# Editing a minibinder against a Puppervirus helix-turn-helix protein

The surface this binder covered was an arginine-rich patch, formed by helices and a short serine-containing loop, on a helix-turn-helix DNA binding domain protein from Puppervirus. The binder was a helical miniprotein of 81 residues.

Target sequence: MTPPRARTTDPETSHFAAPDNPTRLAQRLALLRAYRGSSRPLCDADAAARAGLTSEDGAWKRCSDLRAEGLVEFVLDSHGHALKVGGPRGRLVRISRITAAGRAYLRGR

Starting binder: SAELSEEDRENRRRHRAKYALAKELIEIKKSGDKAKKKEFKKKVKALAKELKKDGVPPKFVLEDIKWGVENPEEFKKLAAQ

Predicted complex (target, then binder):
Amino acid sequence: MTPPRARTTDPETSHFAAPDNPTRLAQRLALLRAYRGSSRPLCDADAAARAGLTSEDGAWKRCSDLRAEGLVEFVLDSHGHALKVGGPRGRLVRISRITAAGRAYLRGR
Amino acid sequence: SAELSEEDRENRRRHRAKYALAKELIEIKKSGDKAKKKEFKKKVKALAKELKKDGVPPKFVLEDIKWGVENPEEFKKLAAQ
Repeated sequence: MTPPRARTTDPETSHFAAPDNPTRLAQRLALLRAYRGSSRPLCDADAAARAGLTSEDGAWKRCSDLRAEGLVEFVLDSHGHALKVGGPRGRLVRISRITAAGRAYLRGR
Repeated sequence: SAELSEEDRENRRRHRAKYALAKELIEIKKSGDKAKKKEFKKKVKALAKELKKDGVPPKFVLEDIKWGVENPEEFKKLAAQ
């Protein structure tokens, strides 16, 4: 079932579809605002920190969800591969930025 | 609408302010001017204090400026949006 995005058999539900619960919606909005307010692309850990989220909040899953929905995107190098930078734990990590769709999503909120 | 674009305008202003500070820091690193470095730190603290009222932790302001010094072309593109 895809009630947040689905327009299956009940057209009214597709217009009011929300994430599975209010906490998840709040986390998604906080992360999107973190990406929008940053002057740099952010890895998942930095986006979570700016959104005030911890590992117990599942922030990395929310960042993945936002990318799957097209609201944020990996920054790519000149060859079209995901750009990797040094992360907080000293390993290479991918970084993301908000998309036009993500900005539009926030304007509707 | 004006309400929806107001947040975008504020974020753009904040990006431009951070971009200007990153350019100042580049010139300070070249010159080694300690007086300009002291004034730069005051400007960063003032911007961070302003953004703290809107819930932005002060450390992220300096992080963005430092990133812009290390990534000037990417920062220029972001500030032009």

All structures were computed rather than measured, as was every verdict on whether an edit strengthened, weakened or maintained binding.

Initially, binder helix 1 met the target's R36, S38, S39 and R107, helix 3 covered S39, R40, P41, A49 and R50, and helix 4 rested against S39. Each step was built on and compared with the incumbent, the best design so far.

## Step 1: positions 11, 64 and 75

The edits were N to D at position 11, D to N at 64 and F to W at 75. Binder N11 had packed on target R36 and F75 on S39, while D64 hydrogen-bonded to the S39 backbone and formed salt bridges with R40 and R50.

The variant came out behind in the prediction and was dropped. It had no reliable pose. Neutralizing D64 between arginines was a plausible cause, though inseparable from the other edits.

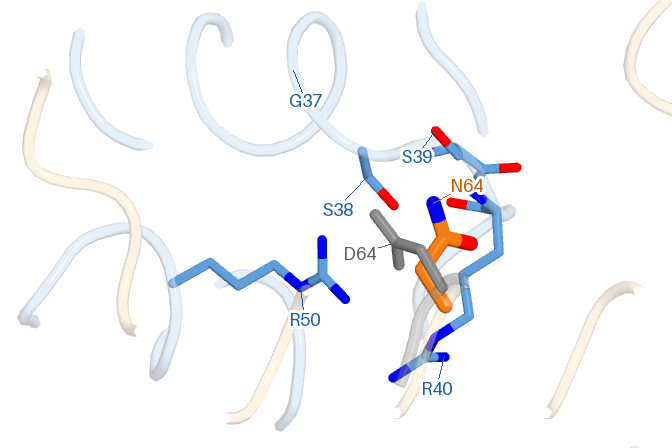
D to N at binder position 64, overlaid on the earlier pose, with the old side chain gray, the new one orange and target S39, R40 and R50 blue. Here and below, any dashes link polar atoms that lie close in one sampled model; only those that persist from model to model count as bonds in the text.

## Step 2: position 67

W to E at position 67 replaced a helix 3 ring that lay against the target's R40 and P41.

Predicted binding was reduced, so W67 stayed. No convincing complex emerged. Although glutamate complements arginine in charge, it probably could not replace the broad, flat packing surface of tryptophan.

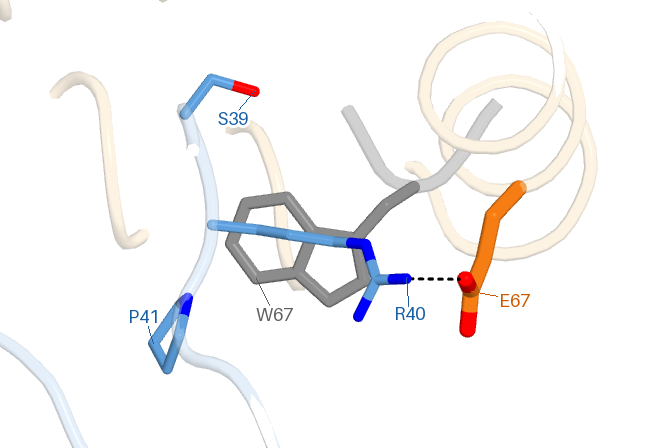
W to E at position 67, beside target S39, R40 and P41.

## Step 3: positions 15, 64 and 67

This step combined H to L at position 15, D to S at 64 and W to H at 67. Binder H15 had hydrogen-bonded to target S39 and the backbone of R36 and S38; D64 and W67 held the loop around R40.

The set was predicted to impair binding and was discarded. Its placement was uncertain, perhaps because hydrogen bonds, charge and ring area were sacrificed together.

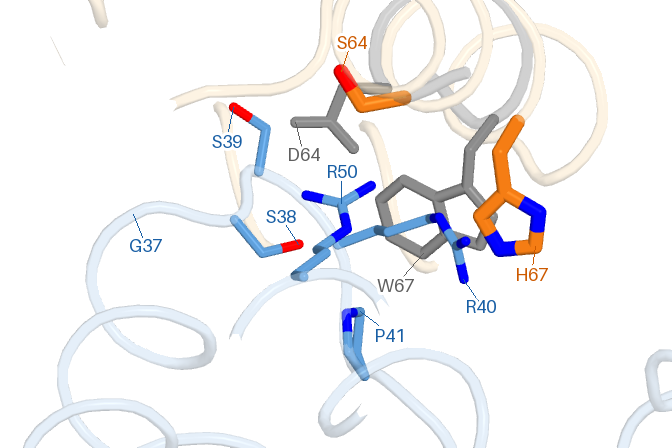
D to S at position 64 and W to H at 67, overlaid on the earlier pose near target S39, R40, P41 and R50.

## Step 4: position 63

The sole edit was E to N at position 63, where the helix 3 glutamate formed salt bridges with target R40 and R50.

Predicted affinity decreased, and the starting design remained the incumbent. The variant lacked a dependable pose. Shorter and uncharged, asparagine was presumably a poor partner for those arginines.

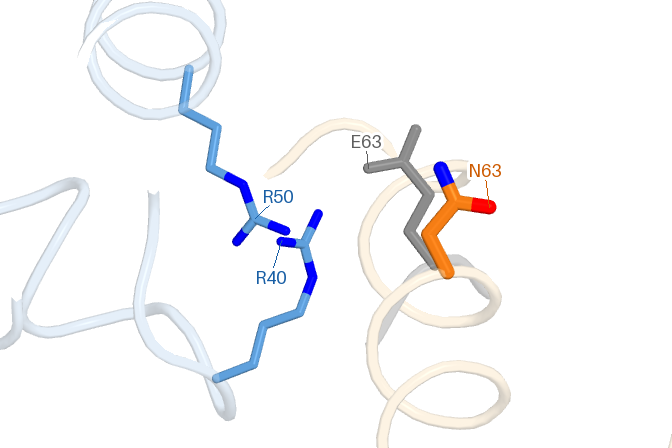
E to N at position 63, with target R40 and R50.

## Step 5: position 58

P to G at position 58 altered a helix 3 residue with no stable target contact.

This design came out far ahead in the prediction and became the incumbent. G58 made no lasting contact either. Elsewhere, binder E7 gained packing on target R107 and D54 a salt bridge with R36, while W67 lost P41. Greater backbone freedom may have let the helices settle differently, but the contacts did not clearly explain so large a gain.

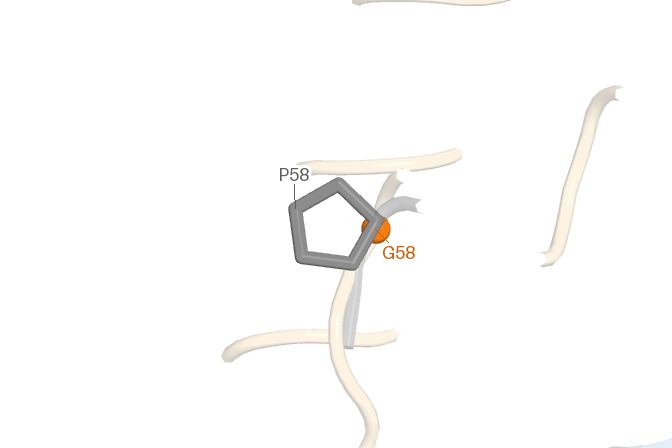
P to G at position 58, with the old binder overlaid on the new pose and no target residue close enough to draw.

## Step 6: positions 7, 63 and 78

Next came E to P at position 7, E to I at 63 and L to P at 78. Binder E7 had packed on target R107 and L78 on S39, while E63 only grazed R40 and R50 in this incumbent.

The combination was predicted to be strongly deleterious and was rejected. No credible pose was found. The prolines could have disrupted helices 1 and 4, and removing acids probably hurt on this basic surface.

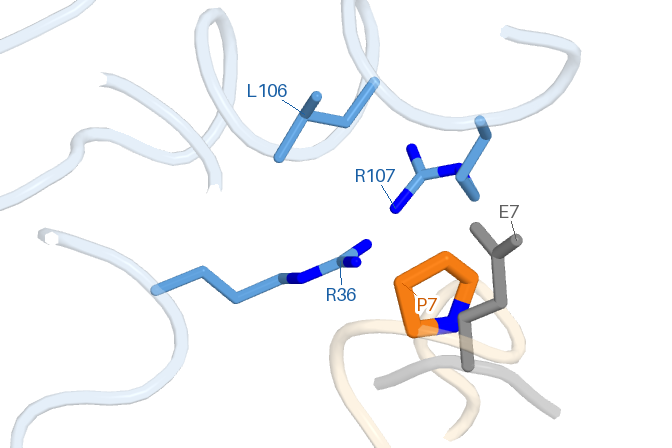
E to P at position 7, overlaid on the earlier pose near target R36, L106 and R107.

## Step 7: positions 20, 60 and 75

The edits were A to K at position 20, F to E at 60 and F to M at 75. Binder A20 had no persistent contact, F60 packed on target A49 and R50, and F75 on S39.

Predicted binding was improved, and all three were carried forward. E60 packed on R50 and added a salt bridge to it, M75 still touched S39, and K20 stayed off the target. Binder E7 moved from R107 toward R33 and R36, W67 regained P41, and H15 lost its bond to S39. The added charge pairing may have helped, but no edit was isolated.

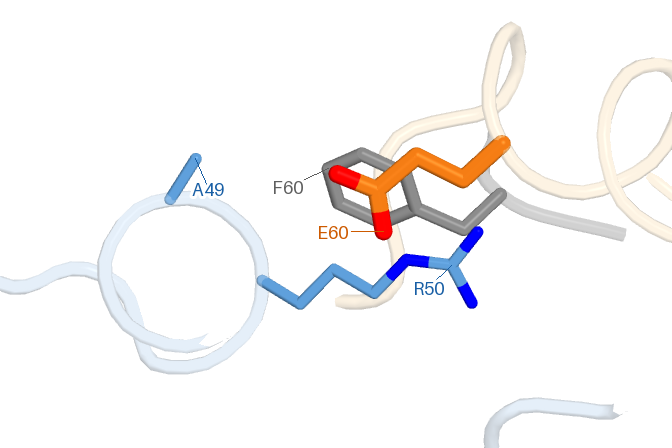
F to E at position 60, next to target A49 and R50.

## Step 8: positions 2, 57 and 78

Here the edits were A to E at position 2, P to E at 57 and L to N at 78. Only L78, on helix 4, had consistently touched the target, at S39.

Predicted affinity increased, making this the incumbent. N78 hydrogen-bonded to the S39 backbone, although binder E60 lost its salt bridge and Q81 its bond to target R103. Neither new glutamate made steady contact; their charge might have attracted the basic target from a distance.

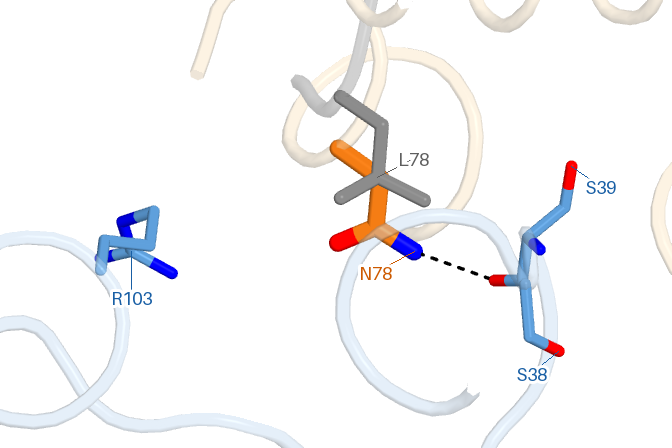
L to N at position 78, near target S38, S39 and R103.

## Step 9: positions 60 and 74

E to D at position 60 accompanied E to Q at 74. Binder E60 had packed on target R50, and E74, on helix 4, had paired with R97.

Predicted binding was essentially unchanged, so the incumbent stood. D60 formed a salt bridge with R50 and Q81 bonded to R103 again, while Q74 let go of R97. These changes may have cancelled out, or each mattered little.

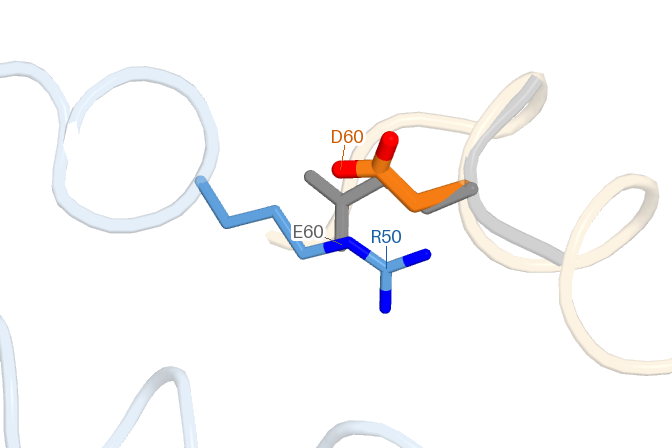
E to D at position 60, facing target R50.

## Step 10: positions 18, 60 and 64

This variant carried K to E at position 18, E to S at 60 and D to N at 64. Binder K18 had hydrogen-bonded to target S39 and the G37 backbone, E60 lay on R50, and D64 engaged both S39 and R50.

It fell far behind in the prediction and was set aside, with no trustworthy pose. Glutamate cannot donate lysine's hydrogen bonds and asparagine cannot form a salt bridge, so the hold on the loop and R50 likely suffered.

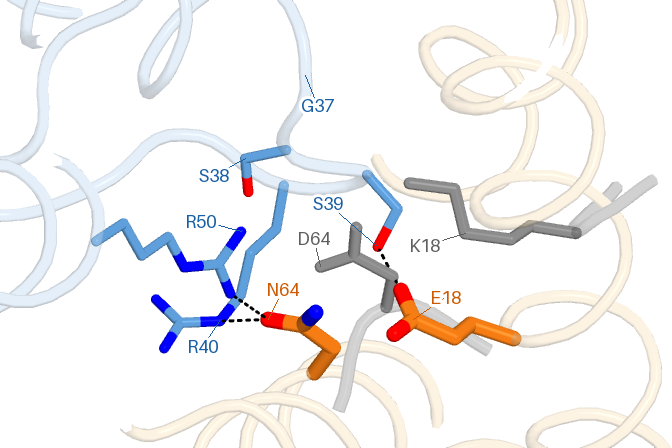
D to N at position 64 and K to E at 18, around target G37, S39, R40 and R50.

## Step 11: positions 5 and 62

S to A at position 5 and L to K at 62 changed residues in helices 1 and 3, neither in regular contact with the target.

The pair was predicted to improve binding and entered the incumbent. Both positions stayed out of the interface, and binder Q81 regained its hydrogen bond to target R103. That bond had also appeared in step 9 without net benefit, so the contacts left the gain unexplained.

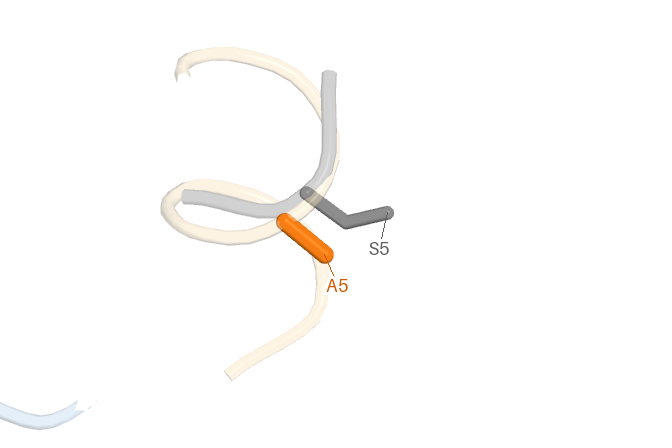
S to A at position 5, with no target residue near enough to show.

## Step 12: position 60

E to W at position 60 exchanged the acid lying against target R50 for a large ring.

The edit was predicted to be neutral and was not kept. W60 also packed on R50, suggesting that this position did not require a negative charge.

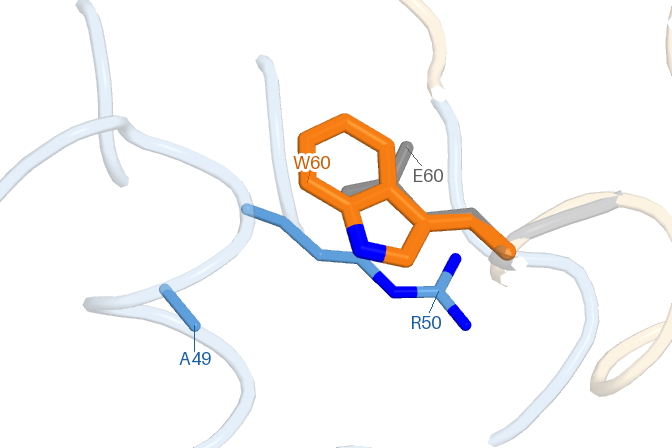
E to W at position 60, beside target A49 and R50.

## Step 13: positions 4, 7 and 64

The edits were L to M at position 4, E to D at 7 and D to M at 64. Binder L4 had packed on target R107, G108 and R109, E7 formed salt bridges with R33 and R36, and D64 held S39 and R50.

Predicted affinity decreased sharply, and the incumbent stayed. The pose could not be established. Methionine lacks the polar chemistry of D64, and the shorter D7 may have struggled to reach its arginines.

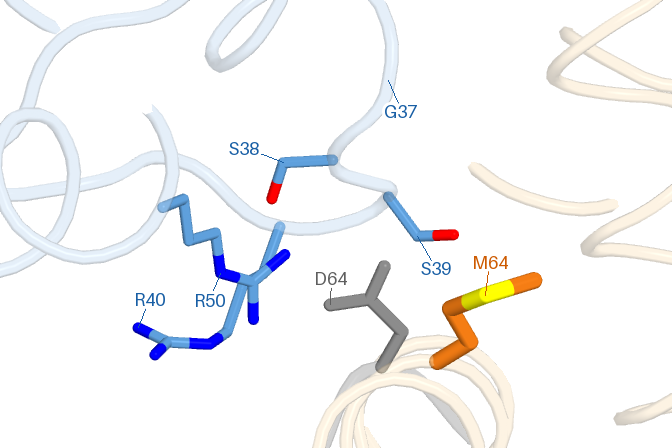
D to M at position 64, overlaid on the earlier pose near target S38, S39, R40 and R50.

## Step 14: positions 4, 15 and 63

L to Y at position 4 came with H to T at 15 and E to Q at 63. Binder L4 had covered target R107 through R109, H15 bonded to the R36 backbone, and E63 paired with R40 and R50.

Predicted binding was greatly reduced, and nothing was retained. Y4 packed on R36, L106 and R107, T15 bonded to S39 instead of R36, and Q63 made just a hydrogen bond to R40. Binder N11 lost R36 and K18 lost G37. A shifted helix 1 and the missing charge at 63 could both have contributed.

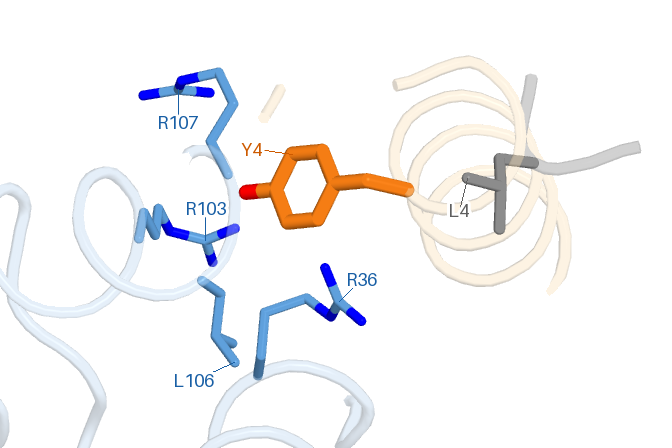
L to Y at position 4 near target R36, L106 and R107, with the old binder overlaid on the new pose.

## Step 15: positions 4 and 81

This step paired L to N at position 4 with Q to K at 81. Binder L4 had rested on target R107 through R109, and the terminal Q81 had hydrogen-bonded to R103.

The prediction put it about level with the incumbent, which stayed. N4 bonded to the backbone of R107 and R109, while K81 brought a positive charge against R103. A gain may have offset repulsion, or both ends of the binder were simply tolerant.

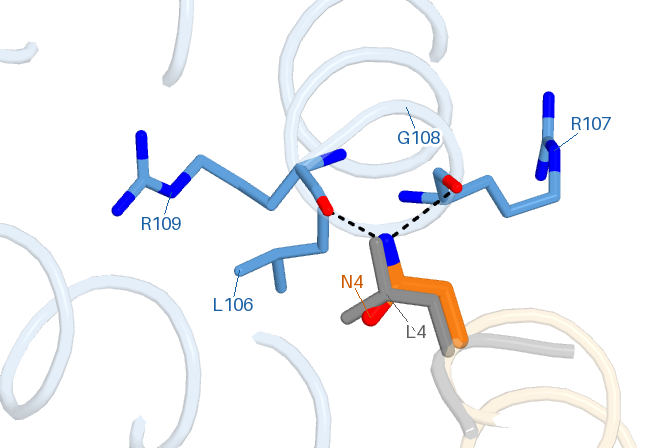
L to N at position 4, alongside target R107, G108 and R109.

## Step 16: positions 7, 15 and 64

The edits were E to W at position 7, H to N at 15 and D to S at 64. Binder E7 had paired with target R33 and R36, H15 bonded to the R36 backbone, and D64 gripped S39 and R50.

They were predicted to impair binding severely and were dropped. No well-defined complex remained, probably because polar anchors on helices 1 and 3 were altered at once.

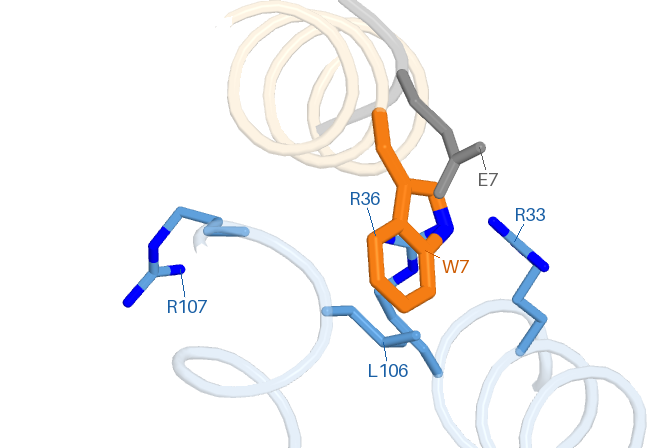
E to W at position 7, overlaid on the earlier pose near target R33, R36 and R107.

## Step 17: positions 20 and 78

K to A at position 20 and N to L at 78 restored the starting residues. Binder K20 had no steady contact, and N78 bonded to the target's S39 backbone.

Predicted binding barely moved, and the incumbent was retained. L78 packed on S39, H15 gained packing on G37, and K18 lost its bond to S39. Neither K20 nor N78 therefore seemed essential to the earlier gains.

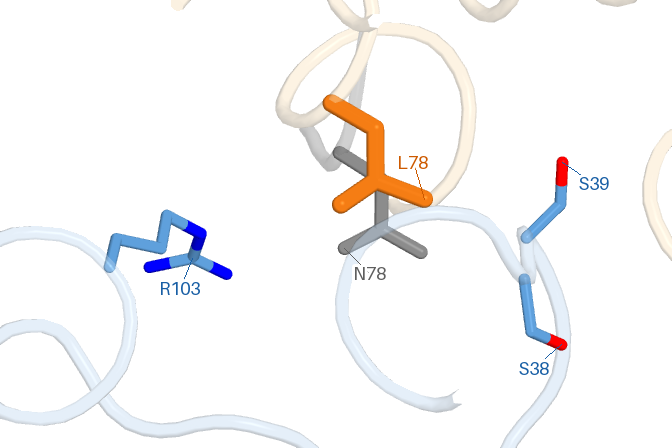
N to L at position 78, near target S38, S39 and R103.

## The best design and what the target wants

The best design came from step 11 and carried the edits of steps 5, 7, 8 and 11. It had a confidently modelled interface and came out far ahead of the start in the prediction.

Final binder: SEELAEEDRENRRRHRAKYKLAKELIEIKKSGDKAKKKEFKKKVKALAKELKKDGVEGKEVKEDIKWGVENPEEMKKNAAQ

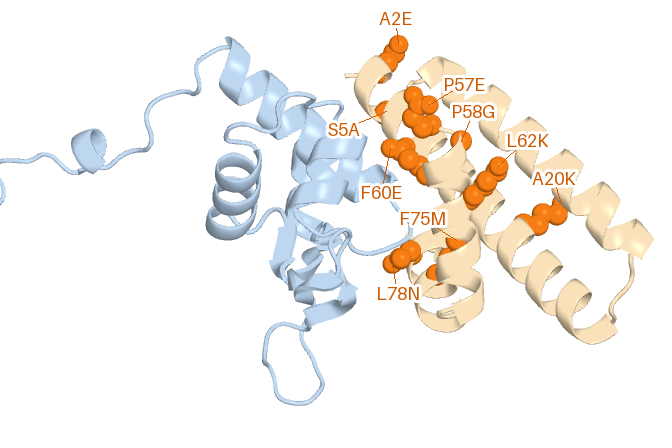
The final complex, with the target pale blue, the binder pale orange and side chains differing from the start as orange spheres.

The predictions favored acids facing the target's arginines: binder E7 at R33 and R36, E63 at R40 and R50, and D64 at R50 and the S39 backbone. They also favored a broad ring, W67, over R40 and P41, and the hydrogen-bond donors H15 and K18 along R36 through S39. Single edits supported E63 and W67; the case for E7, H15, K18 and D64 rested on combined edits.

Position 60 accepted acidic or aromatic side chains against R50, and position 78 either leucine or asparagine against S39. Glycine was strongly favored over proline at 58, despite lying outside the interface. The predictions argued against removing the anchoring acids, shrinking W67 or putting proline into the contacting helices.